Interviewer: One tyrosine stands out on this target, a helix-turn-helix DNA-binding domain protein from a viral metagenome. It lies on a helix, and two loops of the starting nanobody close around it. Here are the sequences, each numbered straight along its chain.
Target: MQTVKYDTSETGWRTILKDYAADLLEKFILEWRLEGKTFEMNSGEAFRYESKQLEEQDRTISRASIIFALNDMVDMGLLAYRDKTGKGGHHRVYSLAMTPLQLEVYVVTNILQRVRDTWPDVYQKVVEVVQ
Starting nanobody: QVQLVESGGGLVQAGGSLRLSCTASGRTSDLFAMAWFRQAPGKEREFLATVLLQIGLTYYMDSVKGRFTISRDKGKNTVYLQMDSLKPEDTAVYYCTAMRKGFGGYDYWGQGTQVTVSS

The two are predicted to dock like this:
């Protein structure tokens, strides 16, 4: 049985992700919208960005936690990566694997499917009213 | 419980075109998206493009945008990858993948089809 766990005390991407993972995803989305092309970040860049966000809250984070968050989002299909050869050898660069619109569709679809699976008759009546 | 079967791979000269197809069968009602990945020798798998099955929204990595086109048959569980302006660097095993509804990512993978682009 697949379950979707939502934190209903949160809004935005924090509803389905830990706060530092949500911050990173929101960074990819913002830059995608600003750049007009795929925005990429390696783990070092992600670590510096998120460390600065958390510092304002008197919190710290390890680089290992950032790497786990990035790779977890890859495993979820939210991010993709490619190898890059450069100074310091090979490393991963991460980017969105979905457009912001696709990401929103993904979340909404999962919420609605859970509601439909739980209360199919009620779901149908509600859909009829909203139309 | 979902099986993915790719076809259409082969040998092609640089600048040429090739069309891959992938058909999903089995318990396909919970599929959300299908995508193409590739893996060149000695490299990790690389995400290329995705399409949402119900809505048809597509997305491409910059490395293939403008050269590759992902599409789907309406009402069918078949997706295609039209590959134009092929380069030797596109040589790889191409994998069809599928993502279920839920947050588990691309869990279903085909066996892959070889694409070889000669110079």
Which residue is it, and what meets it?

Designer: It is the target's Y106. The binder's F32 in CDR1 and M99 and F103 in CDR3 all rest against it. F103 also reaches V4, I16 and M76, a greasy patch. At the edge, the binder's E44 forms a salt bridge with the target's R92. The structures are predictions and every binding verdict is computed from them; nothing here is measured.

Interviewer: The first variant pairs A33N in CDR1 with Y59S in CDR2. What do the old residues do?

Designer: A33 has no steady contact. Y59 lies along the target's L96, A97, M98 and T99, and its side chain hydrogen-bonds to the backbone of L96. The variant ranks far lower than the parent, which stays as it is. The model finds no reliable placement, so there are no new contacts to read. Serine is much smaller than tyrosine, which may matter, but the pair doesn't isolate it.

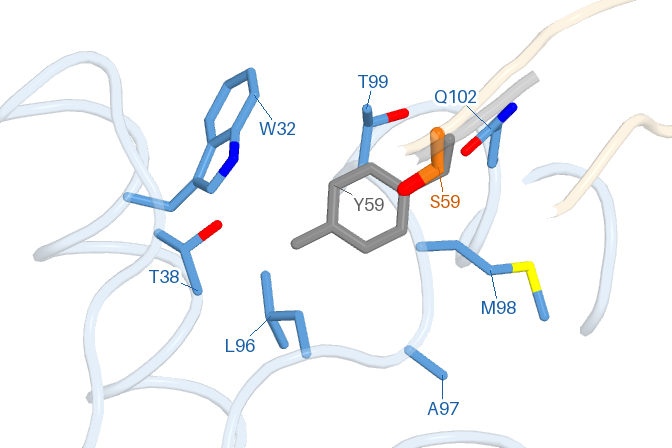
Y59S, with the old side chain in gray, the new one in orange and target residues, including L96, A97 and M98, in blue. The close-ups each come from a single predicted structure, whose polar contacts are dashed; the text follows the consensus of the predictions, so the two can differ.

Interviewer: Next, Y59S comes with Q54E, also in CDR2.

Designer: Q54 touches nothing steadily in the parent, while Y59 holds the L96 to T99 stretch. The change is predicted to be heavily damaging, and the parent stands. Again the binder has no dependable pose. Losing the tyrosine's surface is a plausible cause, though not a proven one.

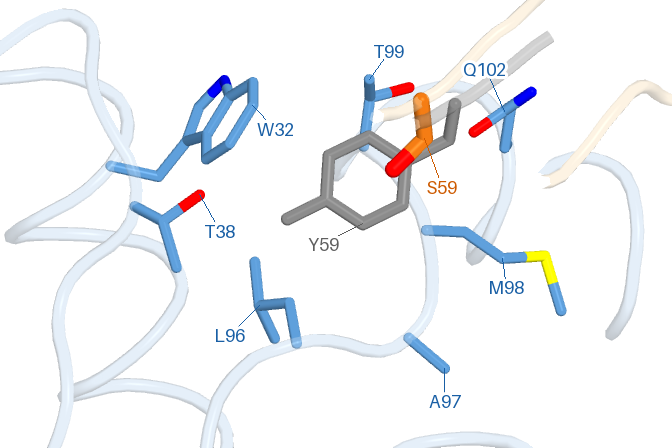
Y59S beside the target's L96, A97, M98 and T99, from the variant that also carries Q54E.

Interviewer: And Y59S with G105Y in CDR3?

Designer: G105 only grazes the target's D75, M76, G77 and Y106; Y59 has the contacts already described. By the score this variant is far inferior, so neither change is kept. No trustworthy pose emerges, and the contacts can't say whether the new tyrosine helps or hurts.

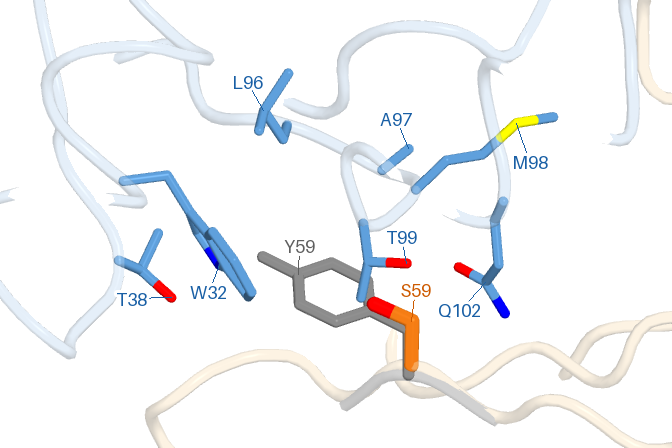
Y59S, with the variant laid onto the earlier design's pose, near the target's L96, A97 and M98.

Interviewer: Now Q54E joins L57D, with Y59 left alone.

Designer: L57 touches the target's L101 and Q102, and its backbone hydrogen-bonds to Q102. The pair is tolerated: it ranks about level with the parent, which is retained. D57 still touches Q102 but loses L101, and E54 finds no steady partner. Aspartate is polar, so it may sit acceptably by a glutamine while giving up the greasy contact.

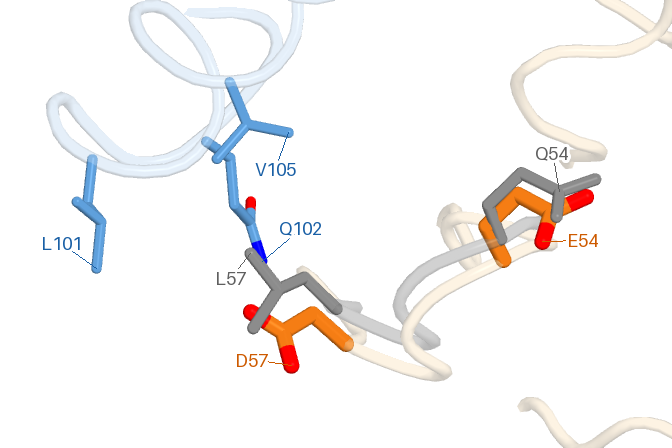
L57D and Q54E, shown with the target's L101, Q102 and V105.

Interviewer: What about A33N together with G105Y?

Designer: In the parent, A33 is idle and G105 has only its grazing contacts. This variant is superior by the score and becomes the new parent, carrying N33 and Y105. The pose shifts. Y105 now covers the target's Q2, T3, V4, D72, D75 and M76, with a hydrogen bond to D72, while N33 just brushes Y106. F32 gains N110 and Q113 but leaves V105. Tyrosine brings an aromatic ring and a hydroxyl that glycine lacks, a likely reason, though A33N isn't ruled out.

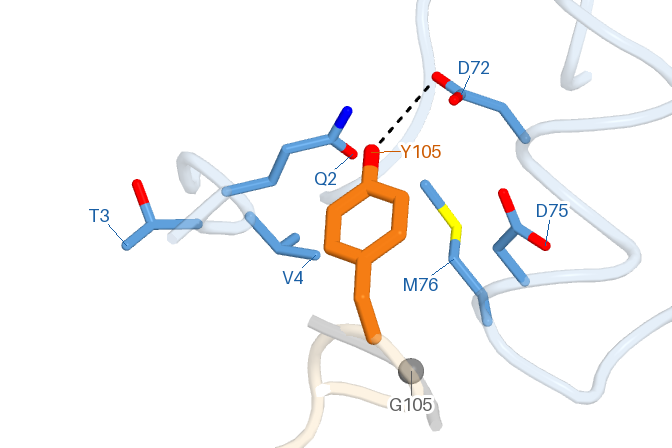
G105Y, with the old binder laid onto the new pose, among the target's Q2, V4, D72, D75 and M76.

Interviewer: The following variant has I55L in CDR2 and R100E in CDR3.

Designer: I55 lightly touches the target's T109 and Q113, and R100 rests on M1. The modelled interface improves, so L55 and E100 are carried forward. L55 makes a firmer contact with T109, and E100 still meets M1. These are small differences, and they don't fully explain the gain or divide it between the two.

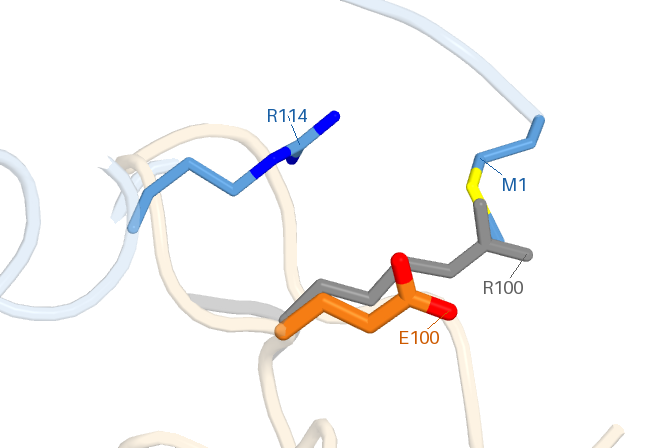
R100E, shown with the target's M1 and R114.

Interviewer: Then L55D, with Y106H on the binder?

Designer: L55 sits on the target's T109. The binder's Y106 pairs backbone to backbone with D75 and covers G77. The variant is expected to be a far weaker binder, and the parent is unchanged. No confident placement survives. Aspartate puts a charge where a greasy side chain was, which may contribute, but Y106H could be to blame as well.

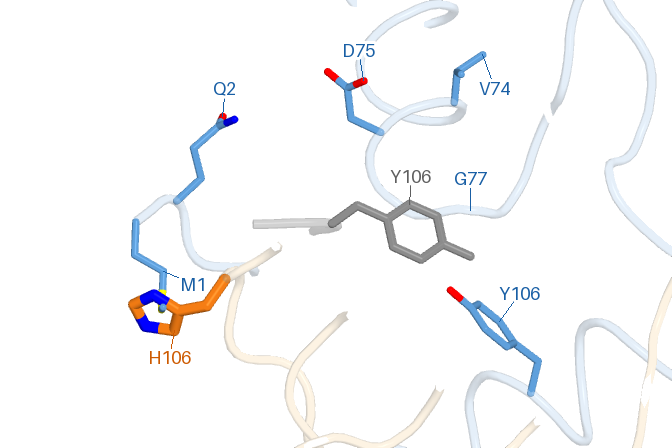
Y106H on the binder, laid onto the earlier design's pose, near the target's D75, G77 and Y106.

Interviewer: F32S and D107T come next.

Designer: F32 spans the target's Y106, T109, N110 and Q113, while D107 touches M1. The modelled interface deteriorates badly, and both changes are dropped. The pose can't be trusted, so there is nothing to compare. Serine has neither the size nor the aromatic ring of phenylalanine, a reasonable suspect given how much F32 covers.

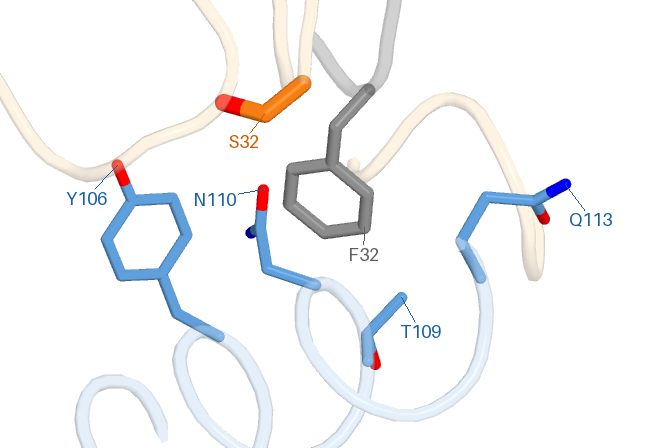
F32S, shown with the target's Y106, T109, N110 and Q113.

Interviewer: And D107R with Y108V, at the end of CDR3?

Designer: D107 touches the target's M1, and Y108 scarcely reaches it. The variant ranks far lower, leaving the parent in place. There is no reliable pose. D107R reverses a charge, but such modest contacts with M1 don't explain so large a drop.

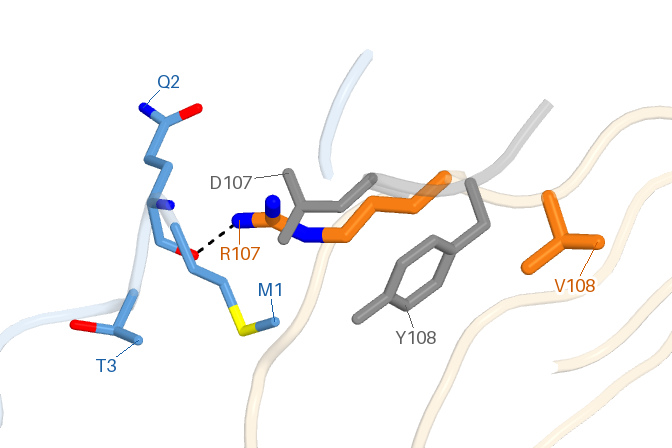
D107R and Y108V, shown with the target's M1, Q2 and T3.

Interviewer: How about F103M with Y106R on the binder?

Designer: F103 fills the patch formed by the target's V4, I16, M76, L78, Y106, V107 and N110, and its backbone hydrogen-bonds to N110. The binder's Y106 still pairs with D75. This is predicted to be severely damaging, and the parent holds. The binding pose is lost. Methionine is greasy but not aromatic, and arginine adds a charge; either could be responsible.

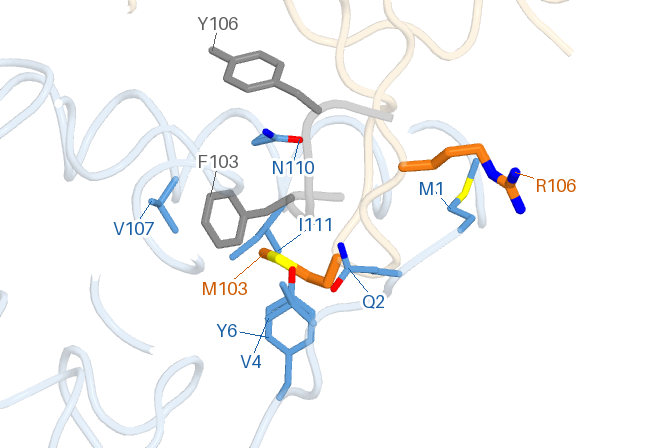
F103M and Y106R, with the variant laid onto the earlier design's pose, near the target's V4, V107 and N110.

Interviewer: Next are L55S and Y59V.

Designer: L55 sits on T109, and since the pose shift Y59 touches the target's M98 and Q102. By the score the variant is far inferior, and it isn't adopted. This time there is a pose to read: S55 has no steady contact, and V59 keeps M98 but loses Q102. Both new side chains are smaller, which fits the thinner contact.

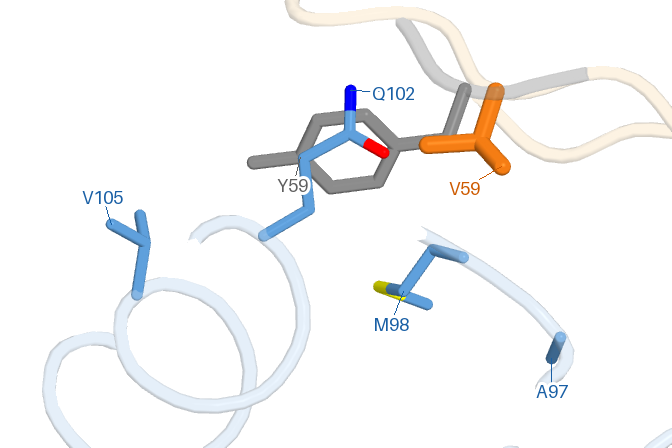
Y59V, shown with the target's A97, M98, Q102 and V105.

Interviewer: N33W and F103I?

Designer: N33 only brushes the target's Y106, and F103 fills its greasy patch. The pair is expected to bind far more weakly, and the parent keeps N33 and F103. No firm pose is predicted. Tryptophan is much bulkier than asparagine, and isoleucine lacks an aromatic ring; the result can't separate them.

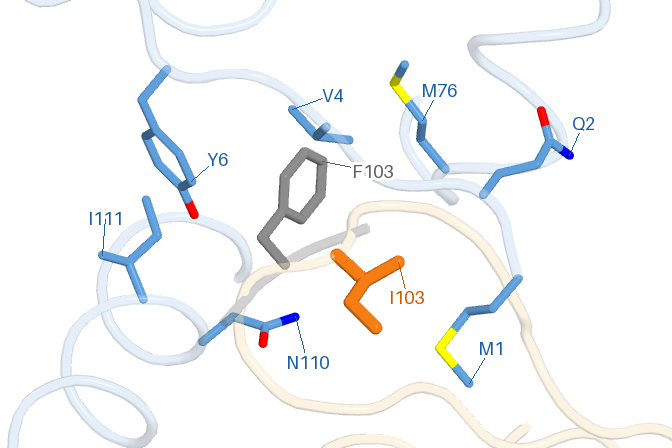
F103I, with the variant laid onto the earlier design's pose, near the target's V4, M76 and N110.

Interviewer: Then L55V with Y59K.

Designer: L55 meets T109; Y59 meets M98 and Q102. The variant ranks far below the parent, so both changes are discarded. The placement is again unreliable. Valine is shorter than leucine and lysine swaps an aromatic ring for a charge, so either may contribute.

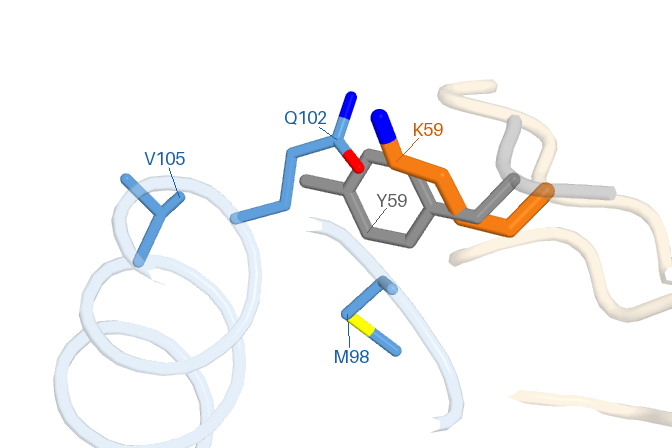
Y59K, shown with the target's M98, Q102 and V105.

Interviewer: F32L with Y59H?

Designer: F32 covers Y106, T109, N110 and Q113 on the target, and Y59 covers M98 and Q102. The predicted damage is large, and the parent survives intact. No pose can be relied on. Leucine is greasy but not aromatic, so grease alone may not be enough at 32, though Y59H clouds that reading.

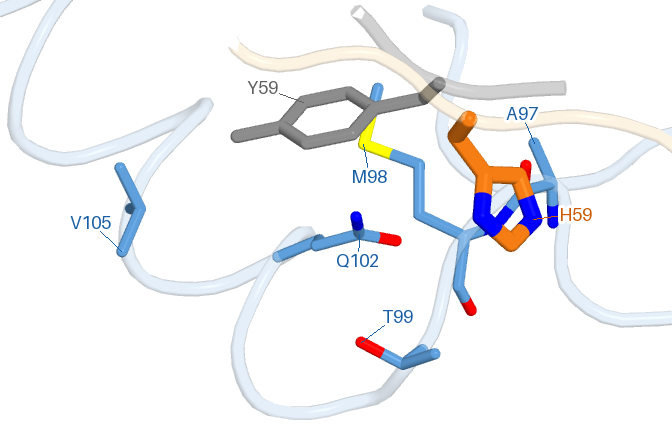
Y59H, shown with the target's A97, M98, T99 and Q102.

Interviewer: Q54E and Y59S return as a pair, now on this parent. What do the old residues touch here?

Designer: Q54 now has partners: it touches the target's Q113 and hydrogen-bonds to R116. Y59 touches M98 and Q102. The variant ranks higher than the parent and replaces it. E54 keeps Q113 and forms a salt bridge with R116, while the side chain of S59 hydrogen-bonds to the backbone of A97 and stays on M98. Opposite charges at 54 and R116 probably help. The same pair fails on the starting design, so the setting matters, but no variant shows which earlier change makes the difference.

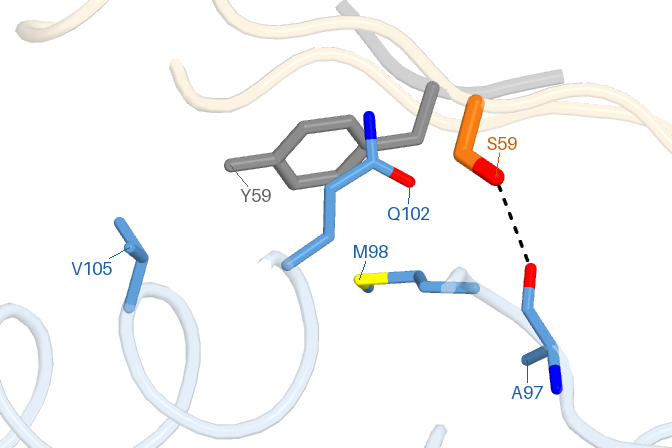
Y59S, shown with the target's A97, M98, Q102 and V105.

Interviewer: So which design ends up on top?

Designer: This last one, with A33N, Q54E, I55L, Y59S, R100E and G105Y. It ranks far above the start, with a confidently predicted interface.
Final design: QVQLVESGGGLVQAGGSLRLSCTASGRTSDLFNMAWFRQAPGKEREFLATVLLELGLTSYMDSVKGRFTISRDKGKNTVYLQMDSLKPEDTAVYYCTAMEKGFGYYDYWGQGTQVTVSS

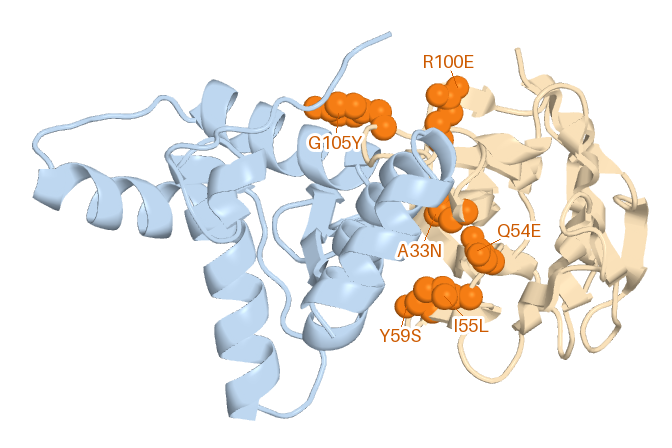
The whole complex, with the target in pale blue, the binder in pale orange and the side chains that differ from the start as orange spheres.

Interviewer: What does this target want from a binder?

Designer: The predictions favor aromatic, greasy side chains at the center. F103 fills the patch around the target's M76 and Y106, and F32 covers Y106 through Q113. Every replacement tried at either position sits in a failing pair, including greasy ones.

Interviewer: And around that center?

Designer: Position 55 favors leucine against T109; aspartate, serine and valine all appear in failing pairs. Position 105 favors tyrosine, which reaches Q2 and D72, though it doesn't rescue Y59S on the starting design. Charge should be matched: E54 with R116, E44 with R92, K101 with D117. Position 57 looks more forgiving, since L57D is tolerated alongside Q54E.

Interviewer: What should a designer avoid?

Designer: Disturbing the binder's Y106 or D107, whose replacements all fall in failing pairs, or putting tryptophan at 33. Position 59 depends on its surroundings: serine fails early and succeeds late, while valine, lysine and histidine appear only in failures. Since changes come in pairs, most of these lessons are strong suspicions, not isolated effects.